# Side-chain replacements in an antibody Fv directed at ribosomal protein uL22

The starting design was an antibody Fv modelled against bacterial uL22, a protein of the large ribosomal subunit. All structures and binding effects described here were predicted by computation, and none was measured experimentally.

Target: MEALARAKNVKISSQKAKLVMDLIRGRNYGEAREILRYTNKRAAGLVFKVLESARANAEQLAEQDNVLVDVDELWVKECFADTGTTKHRRRVRPAPMGRAYRERRHYSHLTVVVSSEKPGNGAGKKESSTETEQ

Starting design: VH: EVKLVESGGGLVQPGGSLKLSCAASGIEFDDYSMSWVRQTPEKRLEWVAYISSDGGYTYYPDTVKGRFTISRDNAKNSLYLQMSSLRSEDTAMYYCARGLSLTPYPRRTNVWGAGTTVTVSS VL: DIQMTQSPSSLSASLGGKVTITCKASQDIGNKLAWYQHKPGKGPRLLIQYAEDLAPDIPSRFTGSGSGRDYSFSISNLEPEDIAIYYCLQKGTPRTFGGGTQLEIK

Residues are numbered sequentially along each chain, and those of the antibody are marked VH or VL. The Fv sat across the target loop running from N66 to E73. VH W47, Y50 and Y59, with VL T93 and R95, surrounded target L68, while VH Y57 lay against a neighbouring helix and hydrogen-bonded to the loop backbone. VL K91, VL R95 and VH R108 formed salt bridges with the loop's acidic residues. Further out, VH D31 paired with target R33 and R37, VH D54 with target R55, and VL D53 with target K118. Each mutant was made from, and compared with, the best design so far, called the reference.

1. VL Y50H was predicted to be neutral. The tyrosine, in CDR-L2, had rested against target K118, whereas the histidine hydrogen-bonded to target E73. One interaction apparently made up for the other, and the starting design remained the reference.

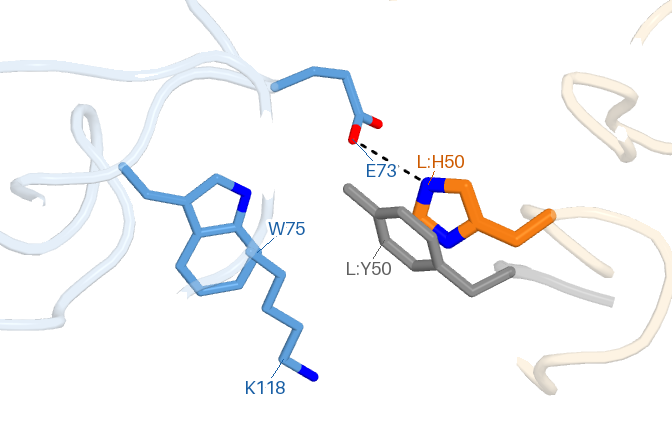
VL Y50H is shown near target E73, W75 and K118, with the old side chain gray, the new one orange and target residues blue. Here and below, any dashes link polar atoms that lie close in one sampled model; the text follows the consensus of the predictions, so the two can differ.

2. VH Y57I + VH Y59T was predicted to be strongly deleterious. These CDR-H2 tyrosines had covered target A62, E63, V67 and L68, and VH Y57 had hydrogen-bonded to the backbone of target V67 and V69. The mutant could not be placed reliably on the target, probably because the shorter, branched side chains could not span that surface.

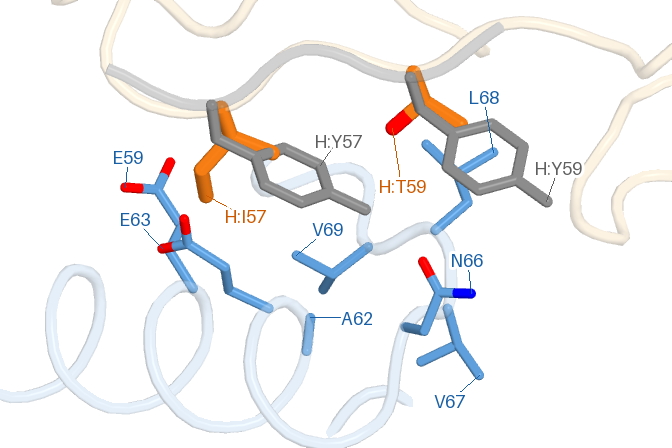
VH Y57I + VH Y59T is laid onto the earlier pose, near target A62, E63 and V67 to V69.

3. VH Y50D + VH Y57N was also predicted to be strongly deleterious, and no dependable binding mode emerged. VH Y50, in CDR-H2, had lain against target L68 and D70. An aspartate there would bring negative charge close to target D70, but its effect could not be separated from the loss of the VH Y57 ring.

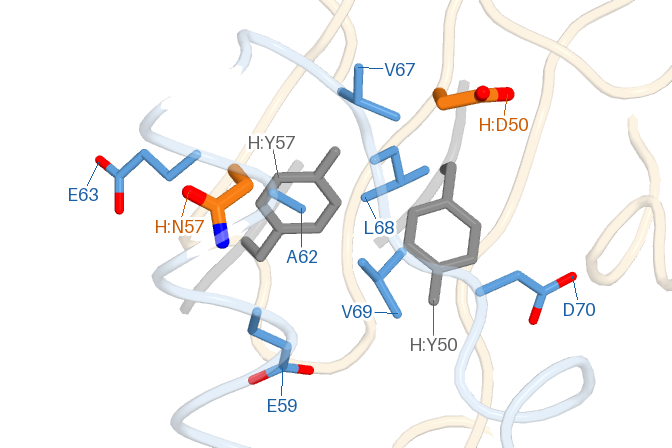
VH Y50D + VH Y57N is shown with target A62, E63 and V67 to D70.

4. For VH Y50F + VL Y50F, the predicted effect was neutral. The VH phenylalanine kept contact with target L68, though not D70, and the VL phenylalanine still met target K118. Some neighbouring packing was lost, but neither hydroxyl seemed essential in this design.

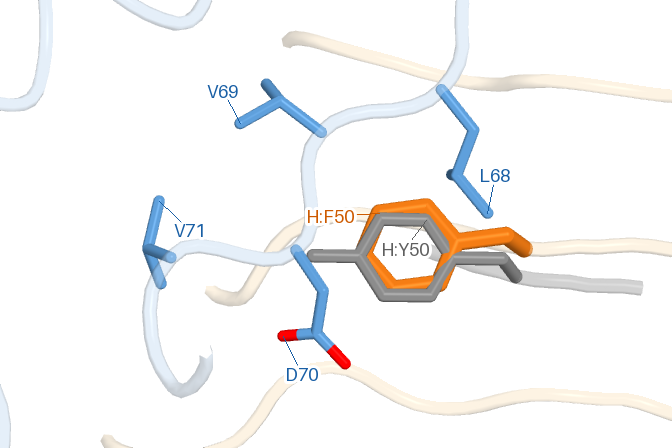
VH Y50F is shown beside target L68 to V71.

5. VH Y50F + VL Y50K was predicted to be strongly deleterious, leaving the Fv without a reliable placement. This mutant differed from the preceding one only at VL position 50, which implicated the lysine. Repulsion from target K118, against which the aromatic ring had rested, was a plausible cause.

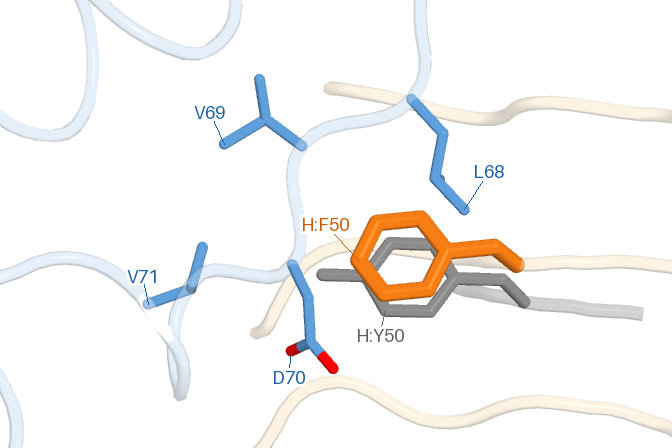
VH Y50F appears with target L68, V69, D70 and V71.

6. VH Y105R + VL Y50G was predicted to be neutral. In CDR-H3, the tyrosine's contact with target E31 gave way to a glancing approach of arginine to target E34, and the VL glycine made no lasting contact. Tolerance of glycine suggested that the lysine in mutant 5 had done harm through what it added, more than through removal of the ring.

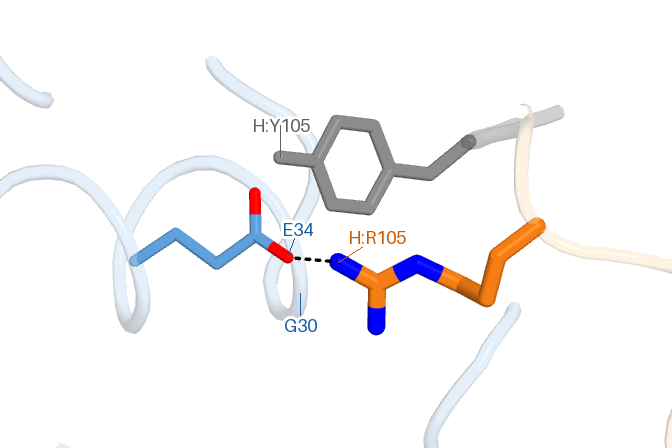
VH Y105R is shown near target G30 and E34, with the old binder laid onto the new pose.

7. The CDR-L3 replacement VL T93N was predicted to be neutral. Asparagine gave up the contact with target V67 but still touched target L68 and hydrogen-bonded to its backbone. Either small polar side chain seemed adequate for that role.

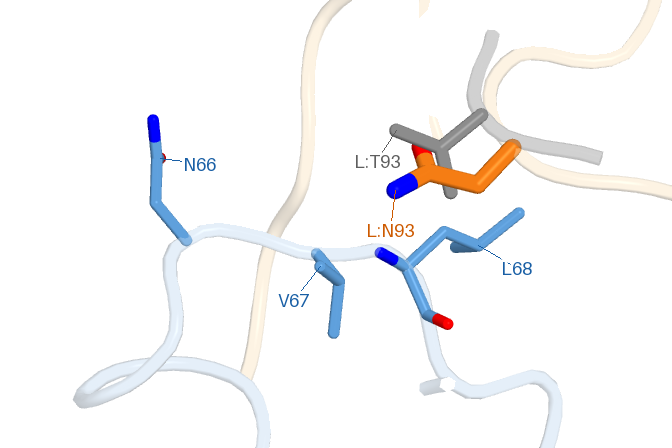
VL T93N is shown beside target N66, V67 and L68.

8. VH S33T, in CDR-H1, was predicted to be beneficial. Serine had only grazed target D70 and D72, and threonine grazed V71 as well. Its extra methyl group may have filled a little space, but the contacts did not clearly explain the gain: VH S101 lost its packing against target D72, and VH D31 came near the like-charged target E34. This mutant became the reference.

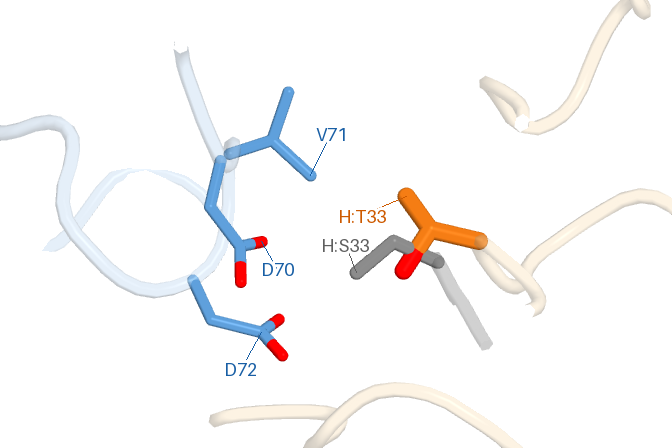
VH S33T is shown with target D70, V71 and D72.

9. VH Y59N was predicted to be deleterious. Tyrosine had covered both target V67 and L68, whereas asparagine reached only L68. The Fv shifted, VH Y50 lost its packing against target D70, and VH D31 exchanged target R37 for R55 as a partner. A small amide was probably a poor match for this hydrophobic patch.

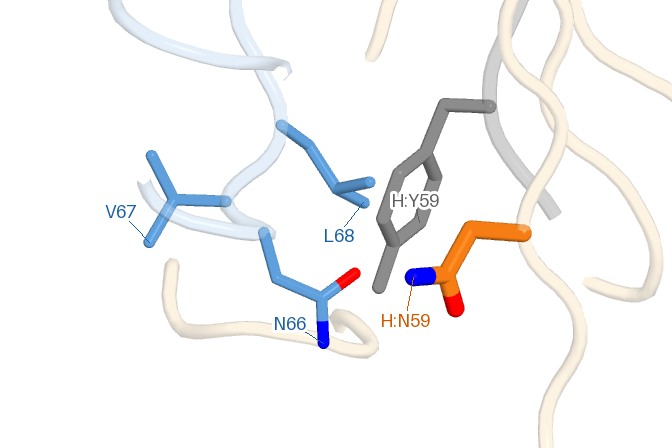
VH Y59N is shown against target N66, V67 and L68.

10. VH S52N + VH P104Y was predicted to be beneficial. In CDR-H2, serine had scarcely reached target E59, while the longer asparagine lay against it and formed a hydrogen bond, as suits an amide facing a carboxylate. In CDR-H3, the proline had been touching target E34 in the reference, and the tyrosine met E31 as the pose shifted. Either replacement could have supplied the gain, and both joined VH S33T in the reference.

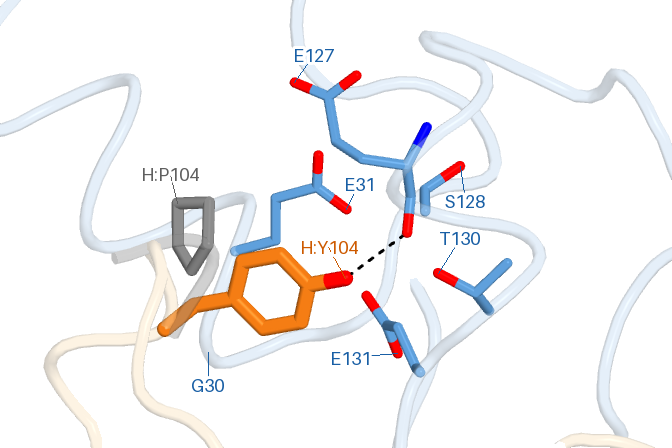
VH P104Y is shown near target G30 and E31, with the old binder superimposed on the new pose.

11. The predicted effect of VL N31D was neutral. Neither side chain at this CDR-L1 position made persistent contact with the target, although the pose shifted. The reference was unchanged.

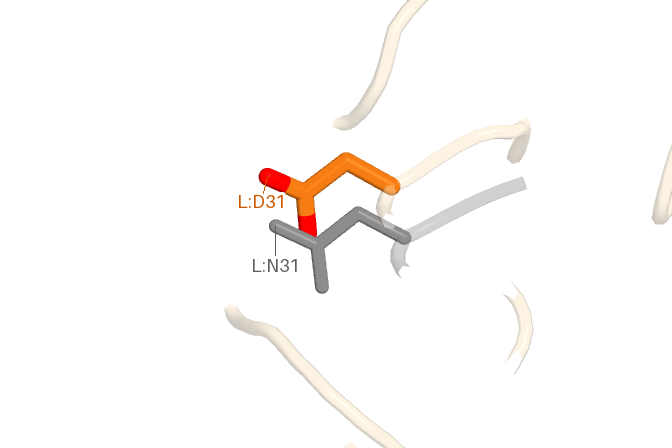
VL N31D is shown with no target residue close enough to be drawn.

12. VH G99Q + VL L54M was predicted to be deleterious. The CDR-H3 glycine had brushed target D72, and glutamine only brushed D70 and D72; VL position 54 had no stable contact before or after. The Fv moved, and VH L100 lost its backbone hydrogen bond to target D72. Replacing glycine may have distorted CDR-H3, although a contribution from the methionine could not be excluded.

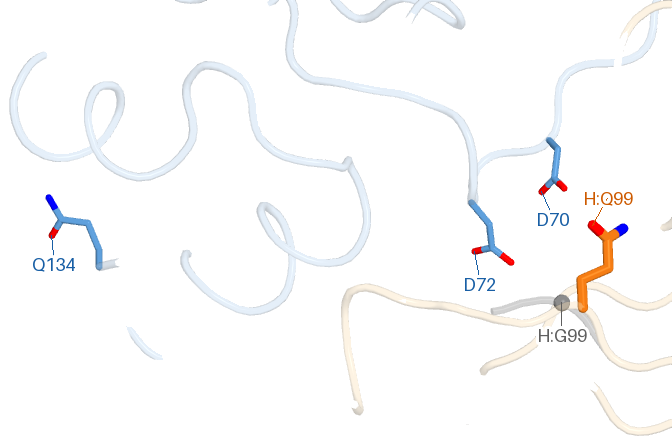
VH G99Q is shown with target D70, D72 and Q134.

13. VH Y57K + VL R95G was predicted to be strongly deleterious. Lysine formed a salt bridge with target E63 but lacked the tyrosine's hydrogen bonds to the loop backbone. Glycine in CDR-L3 removed the arginine's salt bridges to target D70 and E73 and its packing against L68. The Fv adopted a different pose, presumably because the new ion pair could not offset these combined losses.

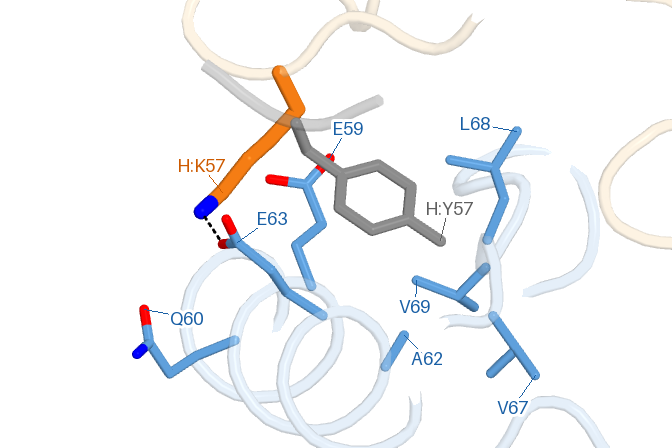
VH Y57K is shown near target E59, A62, E63, V67 and V69.

14. VH Y50V + VH L102Y was likewise predicted to be strongly deleterious, and yielded no trustworthy complex. In the reference, VH Y50 lay against target L68 and D70 and hydrogen-bonded to D70 and the V71 backbone, while VH L102 only skimmed target Y29, G30, R33 and E34. Valine was probably too short to stand in for tyrosine, though added bulk in CDR-H3 may also have interfered.

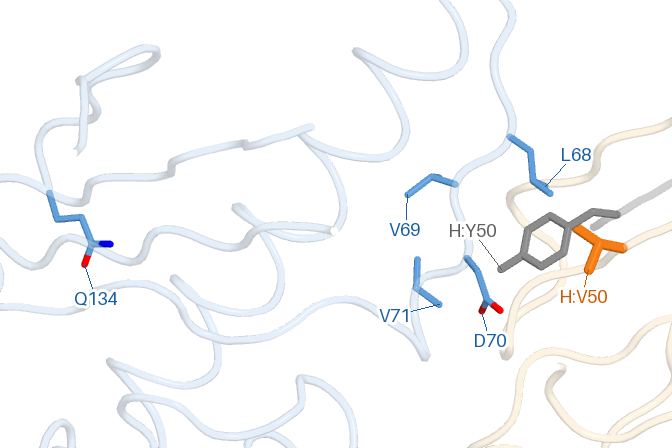
VH Y50V is shown beside target L68 to V71.

15. VH L102G + VL N31D was predicted to be beneficial. Glycine, like leucine, made only marginal contact around target G30 and E34, and the VL aspartate again had no steady partner. Because VL N31D alone had been neutral in the same reference, the gain probably depended on VH L102G. The contacts offered no explanation, since VH Y104 lost its packing against target E31 and VH D31 again approached target E34. Both replacements were carried forward.

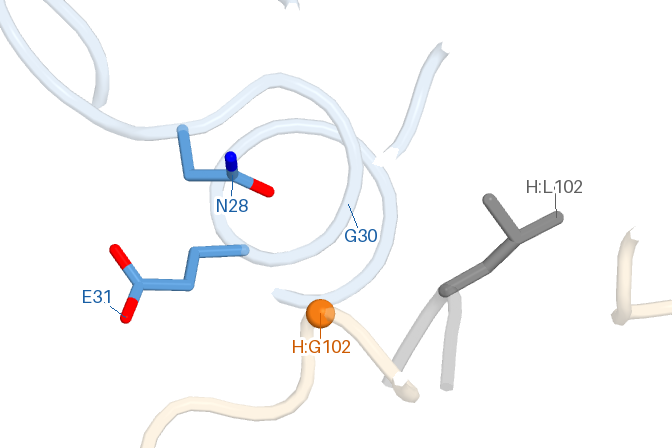
VH L102G is shown near target N28, G30 and E31, with the old binder laid onto the new pose.

16. VH D31I + VH Y57F was predicted to be neutral. Isoleucine traded salt bridges for packing against target R33 and R55, while VH E28 took over the pairing with target R33 and R37. Phenylalanine touched target E63 and N66 but could not hydrogen-bond to the loop, and VH Y50 also lost its hydrogen bonds. Gains and losses apparently balanced in the shifted pose, and the reference was retained.

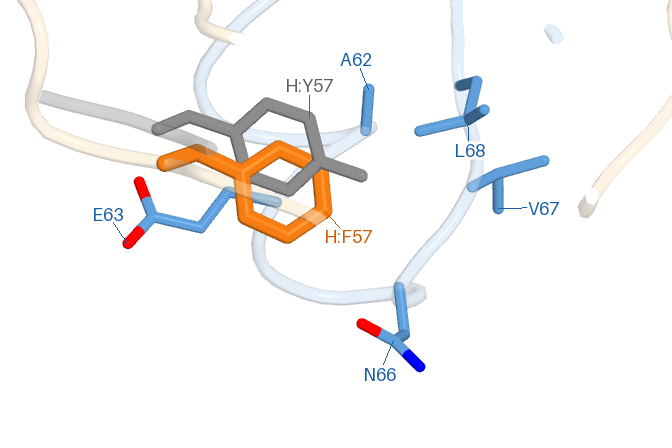
VH Y57F is shown near target E63, N66 and V67, with the old binder superimposed on the new pose.

17. VH D54R + VH Y57F was predicted to be deleterious. Neither residue at VH position 54 held a steady target contact, and phenylalanine again lacked the hydrogen bonds to the loop. Despite new contacts by VH T33 and W47, the salt bridge from VH D31 to target R37 and the hydrogen bond from VH Y50 to target D70 were lost. The arginine may have been unfavorable, or VH Y57F may have needed the compensation available in mutant 16.

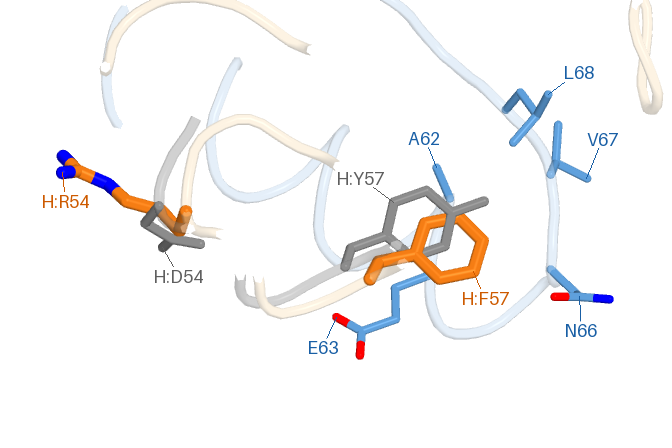
VH D54R + VH Y57F is shown with target E63, N66 and V67, the old binder being laid onto the new pose.

The best design was mutant 15, which carried VH S33T + VH S52N + VH L102G + VH P104Y + VL N31D. Together these replacements were predicted to be strongly beneficial relative to the start, and the interface was modelled with confidence.

Final design: VH: EVKLVESGGGLVQPGGSLKLSCAASGIEFDDYTMSWVRQTPEKRLEWVAYINSDGGYTYYPDTVKGRFTISRDNAKNSLYLQMSSLRSEDTAMYYCARGLSGTYYPRRTNVWGAGTTVTVSS VL: DIQMTQSPSSLSASLGGKVTITCKASQDIGDKLAWYQHKPGKGPRLLIQYAEDLAPDIPSRFTGSGSGRDYSFSISNLEPEDIAIYYCLQKGTPRTFGGGTQLEIK

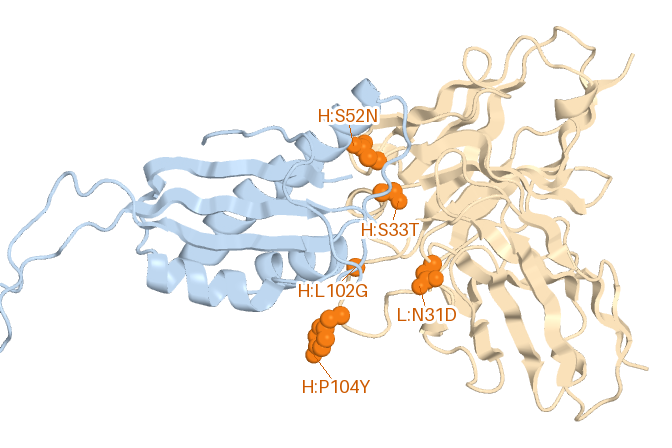
The final complex is shown with the target pale blue, the binder pale orange and the side chains that differ from the start as orange spheres.

Overall, the predictions favored a binder that matched both the hydrophobic and the acidic parts of the target loop from V67 to E73. Aromatic side chains at VH 50, 57 and 59 covered the hydrophobic part and the adjacent helix. Tyrosine added hydrogen bonds at VH 50 and 57, although phenylalanine was tolerated in some combinations. The basic VL K91 and R95 complemented the acidic part, and a small polar residue at VL 93 bonded to the backbone. Around this core, the predictions favored threonine at VH 33, asparagine at VH 52 together with tyrosine at VH 104, and probably glycine at VH 102. They disfavored lysine at the otherwise tolerant VL 50, near target K118, and every mutant that removed a ring from VH 50, 57 or 59. Mutants lacking VL R95 or VH G99 also fared poorly, although among these ring, arginine and glycine losses only that at VH 59 was tested alone.